The target is the thioredoxin domain of chloroplastic thioredoxin M3 from rice (Oryza sativa subsp. japonica).

Target sequence: AYSPRGAKTITACSWNEYVICSDIPVLIEFWASWCGPCRMVHRIVDEIAQEYAGRIKCYKLDTDDYPQVATSYSIERIPTVLLFKDGEKTHSITGTLPKAVYVRAIEKSIS

Starting nanobody (VHH) sequence: EVQLLESGGGEVQPGGSLRLSCAASGSPISTALTSWYRQAPGKQREWVSTIKPDGGTLYAESVKGRFTISRDNAKNTLYLQMSSLRAEDTAVYYCARYGRSVTNPGDYQLYWGQGTLVTVKP

Predicted starting complex, target first:
């Protein structure tokens, strides 16, 4: 089911508004439609979005549609999850990893 | 497993044209996003153009109207037609596409060719 906290898709045009200017930490999944393993991280990110509602924002960015954003952050593997705080990248989690890895990075950001 | 080989680079005068080719092996070029990148001396590699599996194309603002990306699925080859070349287009041009990671089989990673040099003489 659709949910704004269920990793809303963002665009290159809205990157500054949603990520850089955010007043709470932001988690972003870089993915592509042909990437089967990315579905596992989609589920993890959707769970995190529900569990941390109001404390972090969770988004998904399609690298097929926005390669310039992916390139500017040196995204060469997918799935990759970035975490931002106060407009700056604080964590890069590359590959398909257990949920606990993402949660540990989030907990450092909100403390 | 994915291998990419660029060709077609060389020297050209400003305003000139070149066509770059990228021969791919492993899996079909049509099954994943395939792109051109470039890296000028002393600068970071930058994205130039992408062709999607469905045939849709994207271009960096700096090359729109001058470069055209295309592919030939039967030959498994990606092309970049460059025209109205400028000195700032001088760079090593790389093709890249996603393929399954050999170290993390559940993931995808970009595979790069070795590059082909394009020099636009002043």
């Amino acid at each position: 089911a659709y949910s704004p906290r269920g990793a809303k898709t963002i665009t290159a045009c809205s990157w500054n508004e949603y990520v850089i200017c955010s007043d709470i930490p932001v988690l972003i999944e870089f993915w592509a439609s042909w990437c089967g393993p990315c579905r596992m991280v989609h589920r993890i990110v959707d769970e995190i979005a529900q569990e941390y509602a109001g404390r972090i924002k969770c988004y998904k960015l399609d690298t097929d549609d926005y390669p310039q954003v992916a390139t500017s952050y040196s995204i060469e593997r997918i799935p990759t999850v970035l975490l931002f705080k106060d407009g700056e990248k604080t964590h890069s989690i590359t590959g398909t990893l257990p949920k606990a890895v993402y949660v540990r990075a989030i907990e450092k950001s909100i403390s | 497993e994915v291998q990419l080989l660029e060709s077609g680079g060389g020297e050209v005068q400003p305003g000139g044209s070149l066509r770059l080719s990228c021969a791919a092996s492993g899996s079909p070029i049509s099954t994943a996003l395939t792109s051109w990148y470039r890296q000028a001396p002393g600068k970071q590699r930058e994205w130039v153009s992408t062709i999607k599996p469905d045939g849709g194309t994207l271009y960096a603002e700096s090359v729109k109207g001058r470069f055209t990306i295309s592919r030939d699925n039967a030959k498994n080859t990606l092309y970049l037609q460059m025209s109205s070349l400028r000195a700032e287009d001088t760079a090593v041009y790389y093709c890249a596409r996603y393929g399954r990671s050999v170290t993390n089989p559940g993931d995808y990673q970009l595979y790069w060719g070795q590059g082909t040099l394009v020099t636009v003489k002043p």

The site on the target consists mostly of loops and takes in Trp34 to Pro37, Thr63 to Asp65, Ile75 to Pro79, Thr94 to Thr96, and a helix bearing Pro67, Gln68 and Thr71. Numbering is sequential along each chain and follows no antibody scheme. All structures and binding outcomes here are predicted, not measured.

The first variant carries Y108N in CDR3, where the binder's tyrosine lies against target Trp34, Cys35 and Pro37 and forms a backbone hydrogen bond with target Ile78. It scores far below the starting design. No reliable pose emerges, so the loss of the ring's packing is only a plausible explanation.

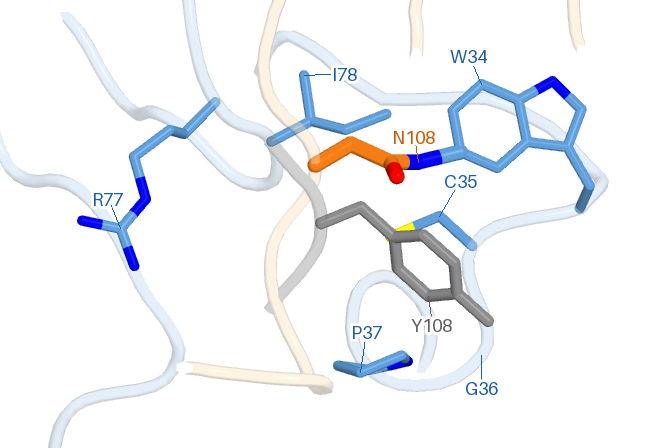
Y108N beside target Trp34, Cys35, Pro37 and Ile78, with the old side chain gray, the new one orange and target residues blue. In every panel, a dashed line is a polar contact in that particular model; the text goes by what most predictions agree on, which may be fewer bonds.

D107I replaces the neighbouring aspartate, which forms a salt bridge with target Arg77, touches Gly95 and hydrogen-bonds to Thr96. The mutation is predicted to be helpful and is carried forward. Ile107 rests against target Arg77, Thr94 and Gly95, suggesting that nonpolar packing is worth more here than polar bonds that must compete with water.

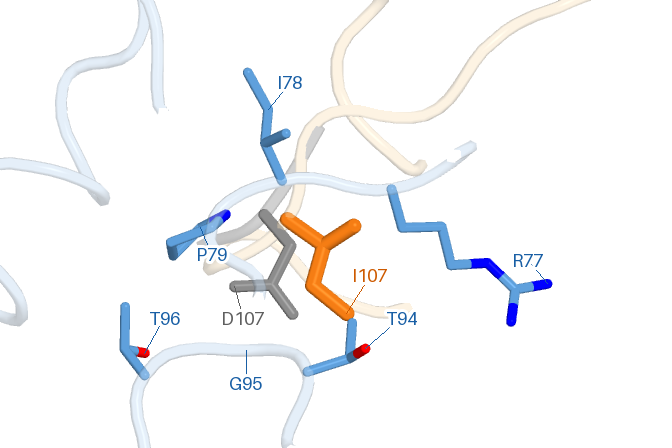
D107I with target Arg77, Thr94, Gly95 and Thr96.

Y108H puts a smaller ring in place of the tyrosine that covers target Trp34, Cys35 and Pro37. This variant scores far below the best design so far. His108 keeps the same partners and backbone bond, and binder Tyr98 gains a hydrogen bond to the backbone of target Ile75, so the contacts do not explain the drop. Both histidine and asparagine may be too small and polar for this patch.

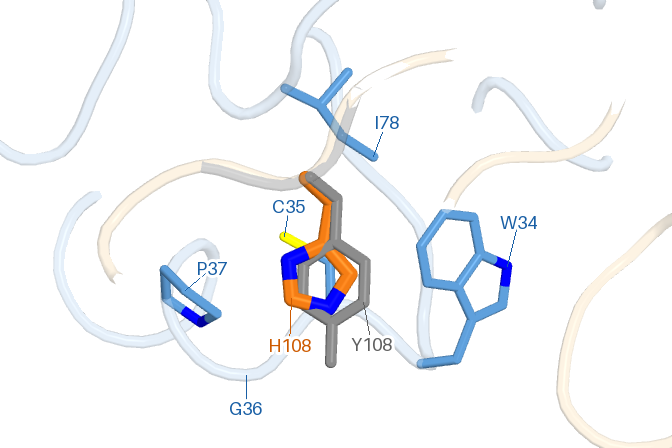
Y108H with target Trp34, Cys35, Pro37 and Ile78.

In CDR1, L33Y enlarges a leucine that leans on target Asp64. The change is predicted to be very harmful. Tyr33 touches target Asp64 and Pro67 and hydrogen-bonds to the Asp64 backbone, but the nanobody sits in a different pose, perhaps because the original one has no room for the ring.

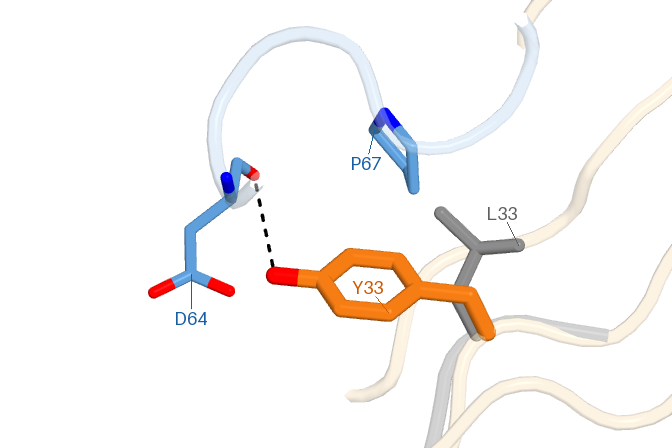
L33Y with target Asp64 and Pro67, the old binder laid onto the new pose.

Y98W alters a CDR3 tyrosine that contacts target Trp34 and Ile78. The variant scores above the best design so far and takes its place. Trp98 retains both partners and also reaches target Glu76 and Arg77, so its broader ring system probably fills this space more completely.

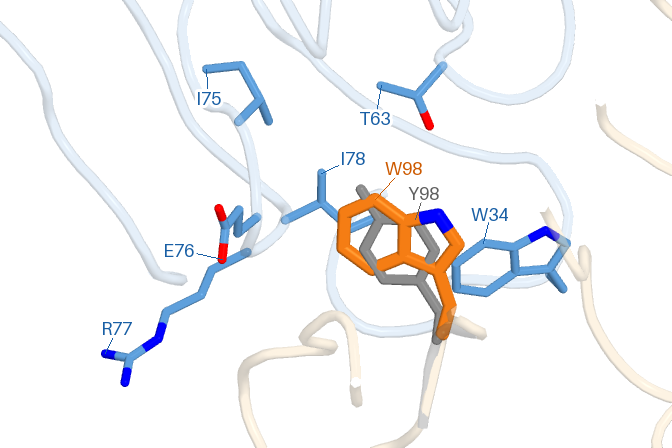
Y98W with target Trp34, Glu76, Arg77 and Ile78.

With Ile107 and Trp98 in place, Q109R changes a CDR3 glutamine lying against target Arg77. It is predicted to be harmless but brings no gain and is not kept. Arg109 only grazes target Glu76 and Arg77, which suggests that the glutamine's packing contributes little.

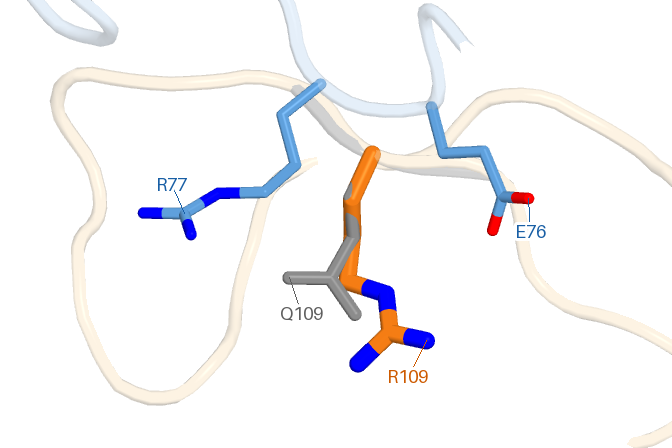
Q109R with target Glu76 and Arg77.

W98S removes the binder's indole ring from among target Trp34, Glu76, Arg77 and Ile78. The result scores far below the best design so far. The pose shifts, leaving Ser98 with only a faint contact to target Pro67. Binder Trp47 and Leu58 lose packing against the target helix, and new contacts from binder Tyr37, Thr50 and Arg100 evidently do not compensate. The large ring may help hold the nanobody in position.

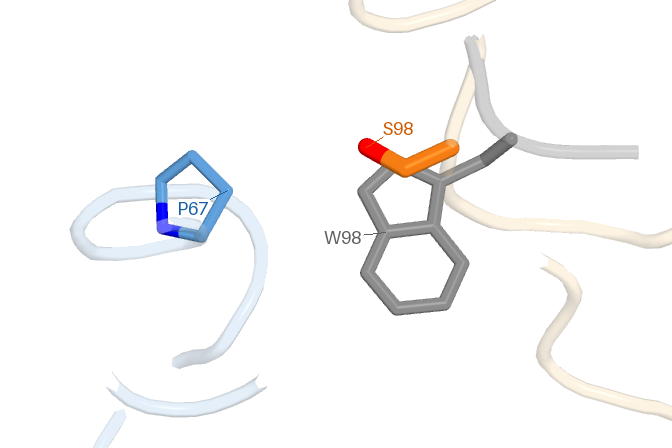
W98S with target Pro67, the old binder laid onto the new pose.

G56S adds a side chain at a CDR2 position with no lasting target contact. The variant scores about level with the best design so far, and glycine stays. Ser56 does not engage the target either, consistent with the unchanged result, although binder Gln44 gains a hydrogen bond to the backbone of target Ser72.

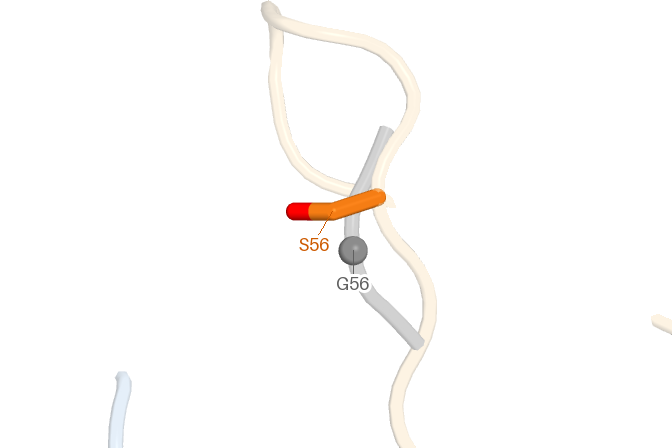
G56S, with no target residue near enough to be drawn.

W98L substitutes an aliphatic side chain for the tryptophan spanning target Trp34 and Glu76 to Ile78. It is predicted to be strongly harmful. Of those partners Leu98 keeps only Trp34, while binder Tyr108 picks up packing with target Ile78. Hydrophobicity alone appears insufficient, and the four residues seen at position 98 point to a need for a broad aromatic surface.

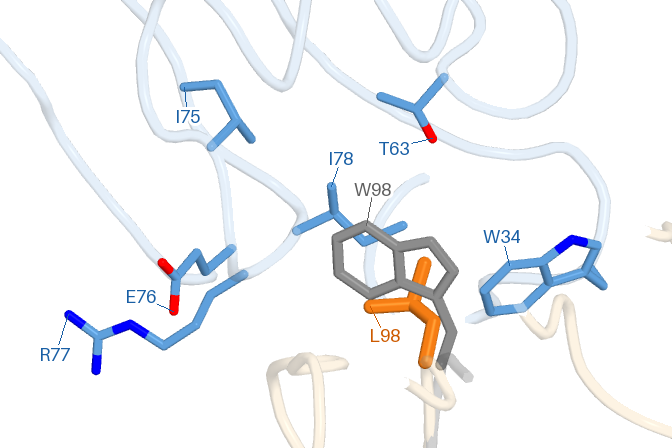
W98L with target Trp34, Glu76, Arg77 and Ile78.

In CDR3, G106R replaces a glycine that lightly brushes target Pro37, Ile78, Pro79, Gly95 and Thr96. The mutation is predicted to be neutral and is set aside. Arg106 settles against target Pro37 and Thr96, but the cost of ordering a long, flexible side chain may cancel any benefit.

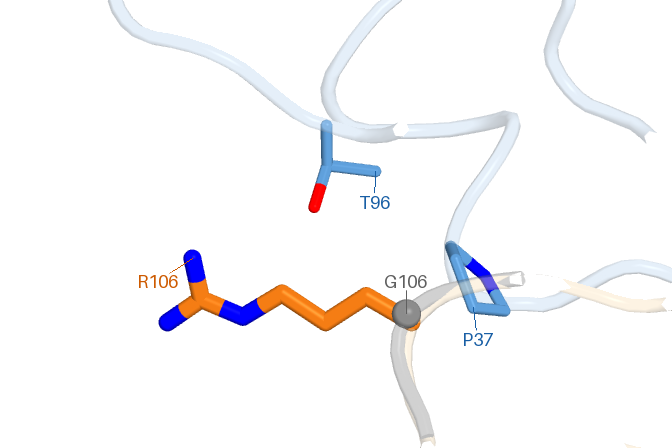
G106R with target Pro37 and Thr96.

L110Y changes the CDR3 leucine that touches target Glu76 and pairs with it backbone to backbone. This variant scores far below the best design so far. Tyr110 preserves both interactions, while binder Gln109 loses its packing with target Arg77 and binder Tyr37 gains a hydrogen bond to target Thr71. These small differences do not account for the drop, though the bulkier ring may fit poorly.

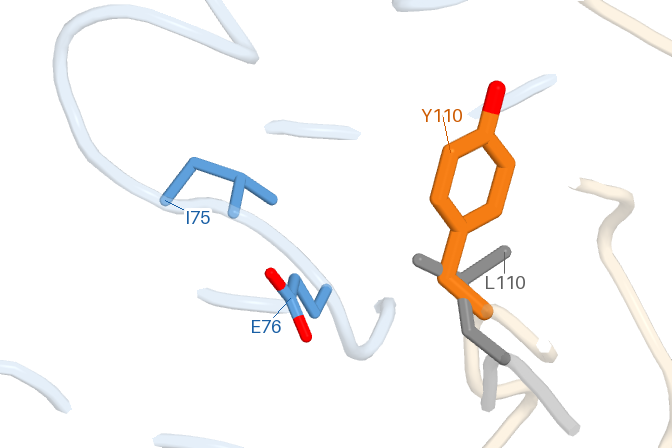
L110Y with target Ile75 and Glu76.

I107L moves the branch point of the binder side chain resting on target Arg77, Thr94 and Gly95. The swap is predicted to be harmless, with no advantage, so isoleucine remains. Leu107 still meets target Arg77 and Gly95, implying that nonpolar character matters more here than exact shape.

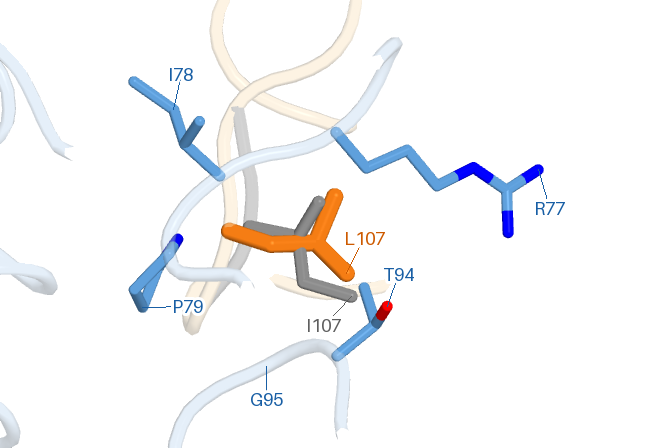
I107L with target Arg77, Thr94 and Gly95.

L33S exchanges the CDR1 leucine beside target Asp64 for a small polar residue. The variant scores above the best design so far, and the mutation is retained. Ser33 hydrogen-bonds to target Trp34 and Asp64, and it packs against Trp34 along with binder Ala32 and Pro53. Binder Tyr37 and Trp47 lose packing with target Thr71, as does binder Leu58 with target Pro67. The short side chain probably lets CDR1 and CDR2 close around the target tryptophan, outweighing those losses.

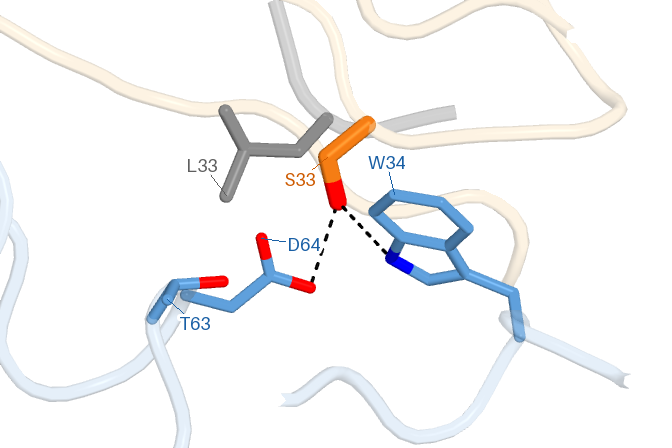
L33S with target Trp34, Thr63 and Asp64.

S33N puts a longer amide in place of the hydroxyl bonded to target Trp34 and Asp64. It is predicted to be harmful, and serine stays. Asn33 bonds only to Asp64. The helix contacts return, but binder Ala32 and Pro53 no longer pack against target Trp34, nor binder Lys52 against target Asp64. Like leucine and tyrosine, asparagine seems too large to allow the closer fit.

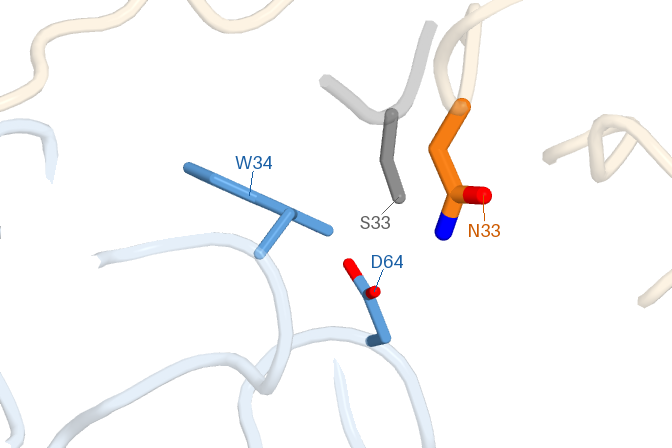
S33N with target Trp34 and Asp64.

T31S trims a methyl group from a CDR1 residue in marginal contact with target Trp34. The variant scores about the same as the best design so far and is not adopted. Ser31 is just as peripheral, so the methyl probably matters little, although binder Tyr37 regains contact with target Thr71.

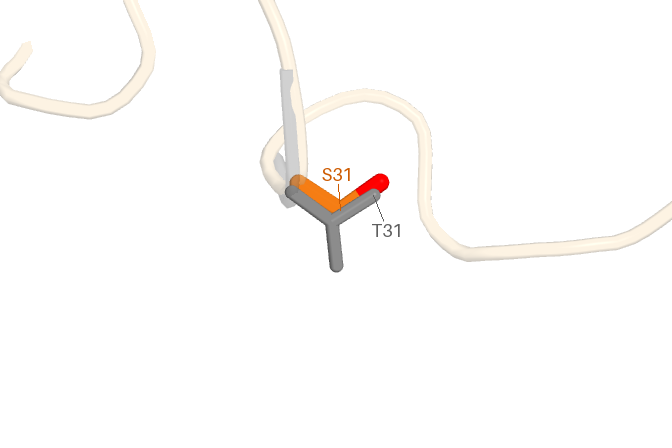
T31S, with no target residue close enough to be shown.

In CDR2, L58I reshapes a leucine that now only skims target Asp64. The mutation is predicted to make no real difference and is left out. Ile58 sits more firmly against Asp64, but a nonpolar contact with a charged side chain presumably adds little.

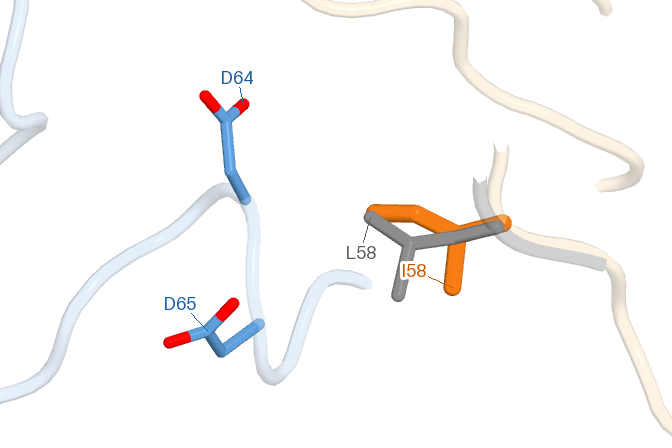
L58I with target Asp64 and Asp65.

The best design overall combines L33S, Y98W and D107I. It scores far above the starting design, and its interface is predicted with confidence.

Final nanobody sequence: EVQLLESGGGEVQPGGSLRLSCAASGSPISTASTSWYRQAPGKQREWVSTIKPDGGTLYAESVKGRFTISRDNAKNTLYLQMSSLRAEDTAVYYCARWGRSVTNPGIYQLYWGQGTLVTVKP

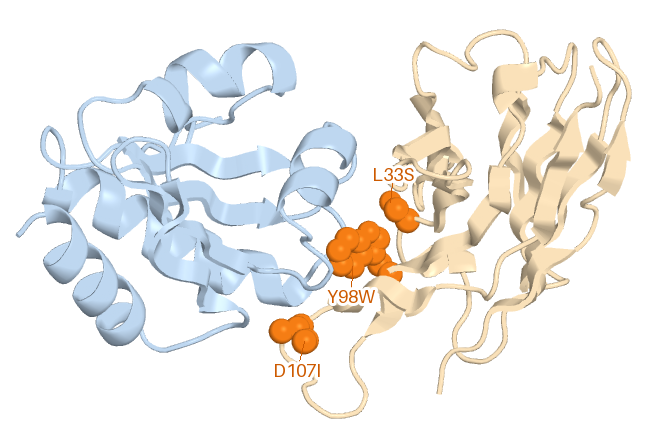
The whole final complex, with the target pale blue, the binder pale orange and the side chains that differ from the start as orange spheres.

The predictions favor a binder that surrounds target Trp34 and forms backbone hydrogen bonds with target Glu76 and Ile78. CDR3 carries most of this interface and does best with tryptophan at 98, tyrosine at 108, leucine at 110, and isoleucine or leucine at 107. In CDR1, position 33 favors serine, whose small polar side chain bonds to both target Trp34 and Asp64. Other modelled contacts were not tested by mutation: binder Lys52 and Arg45 form salt bridges with target Asp65 and Glu76, binder Trp47 lies on the target helix, and binder Trp112 hydrogen-bonds to target Glu76.

Binder positions 31, 56, 58, 106 and 109 each tolerate the one substitution tried. The predictions disfavor smaller side chains at 98 or 108, aspartate at 107, tyrosine at 110, and residues larger than serine at 33, especially tyrosine.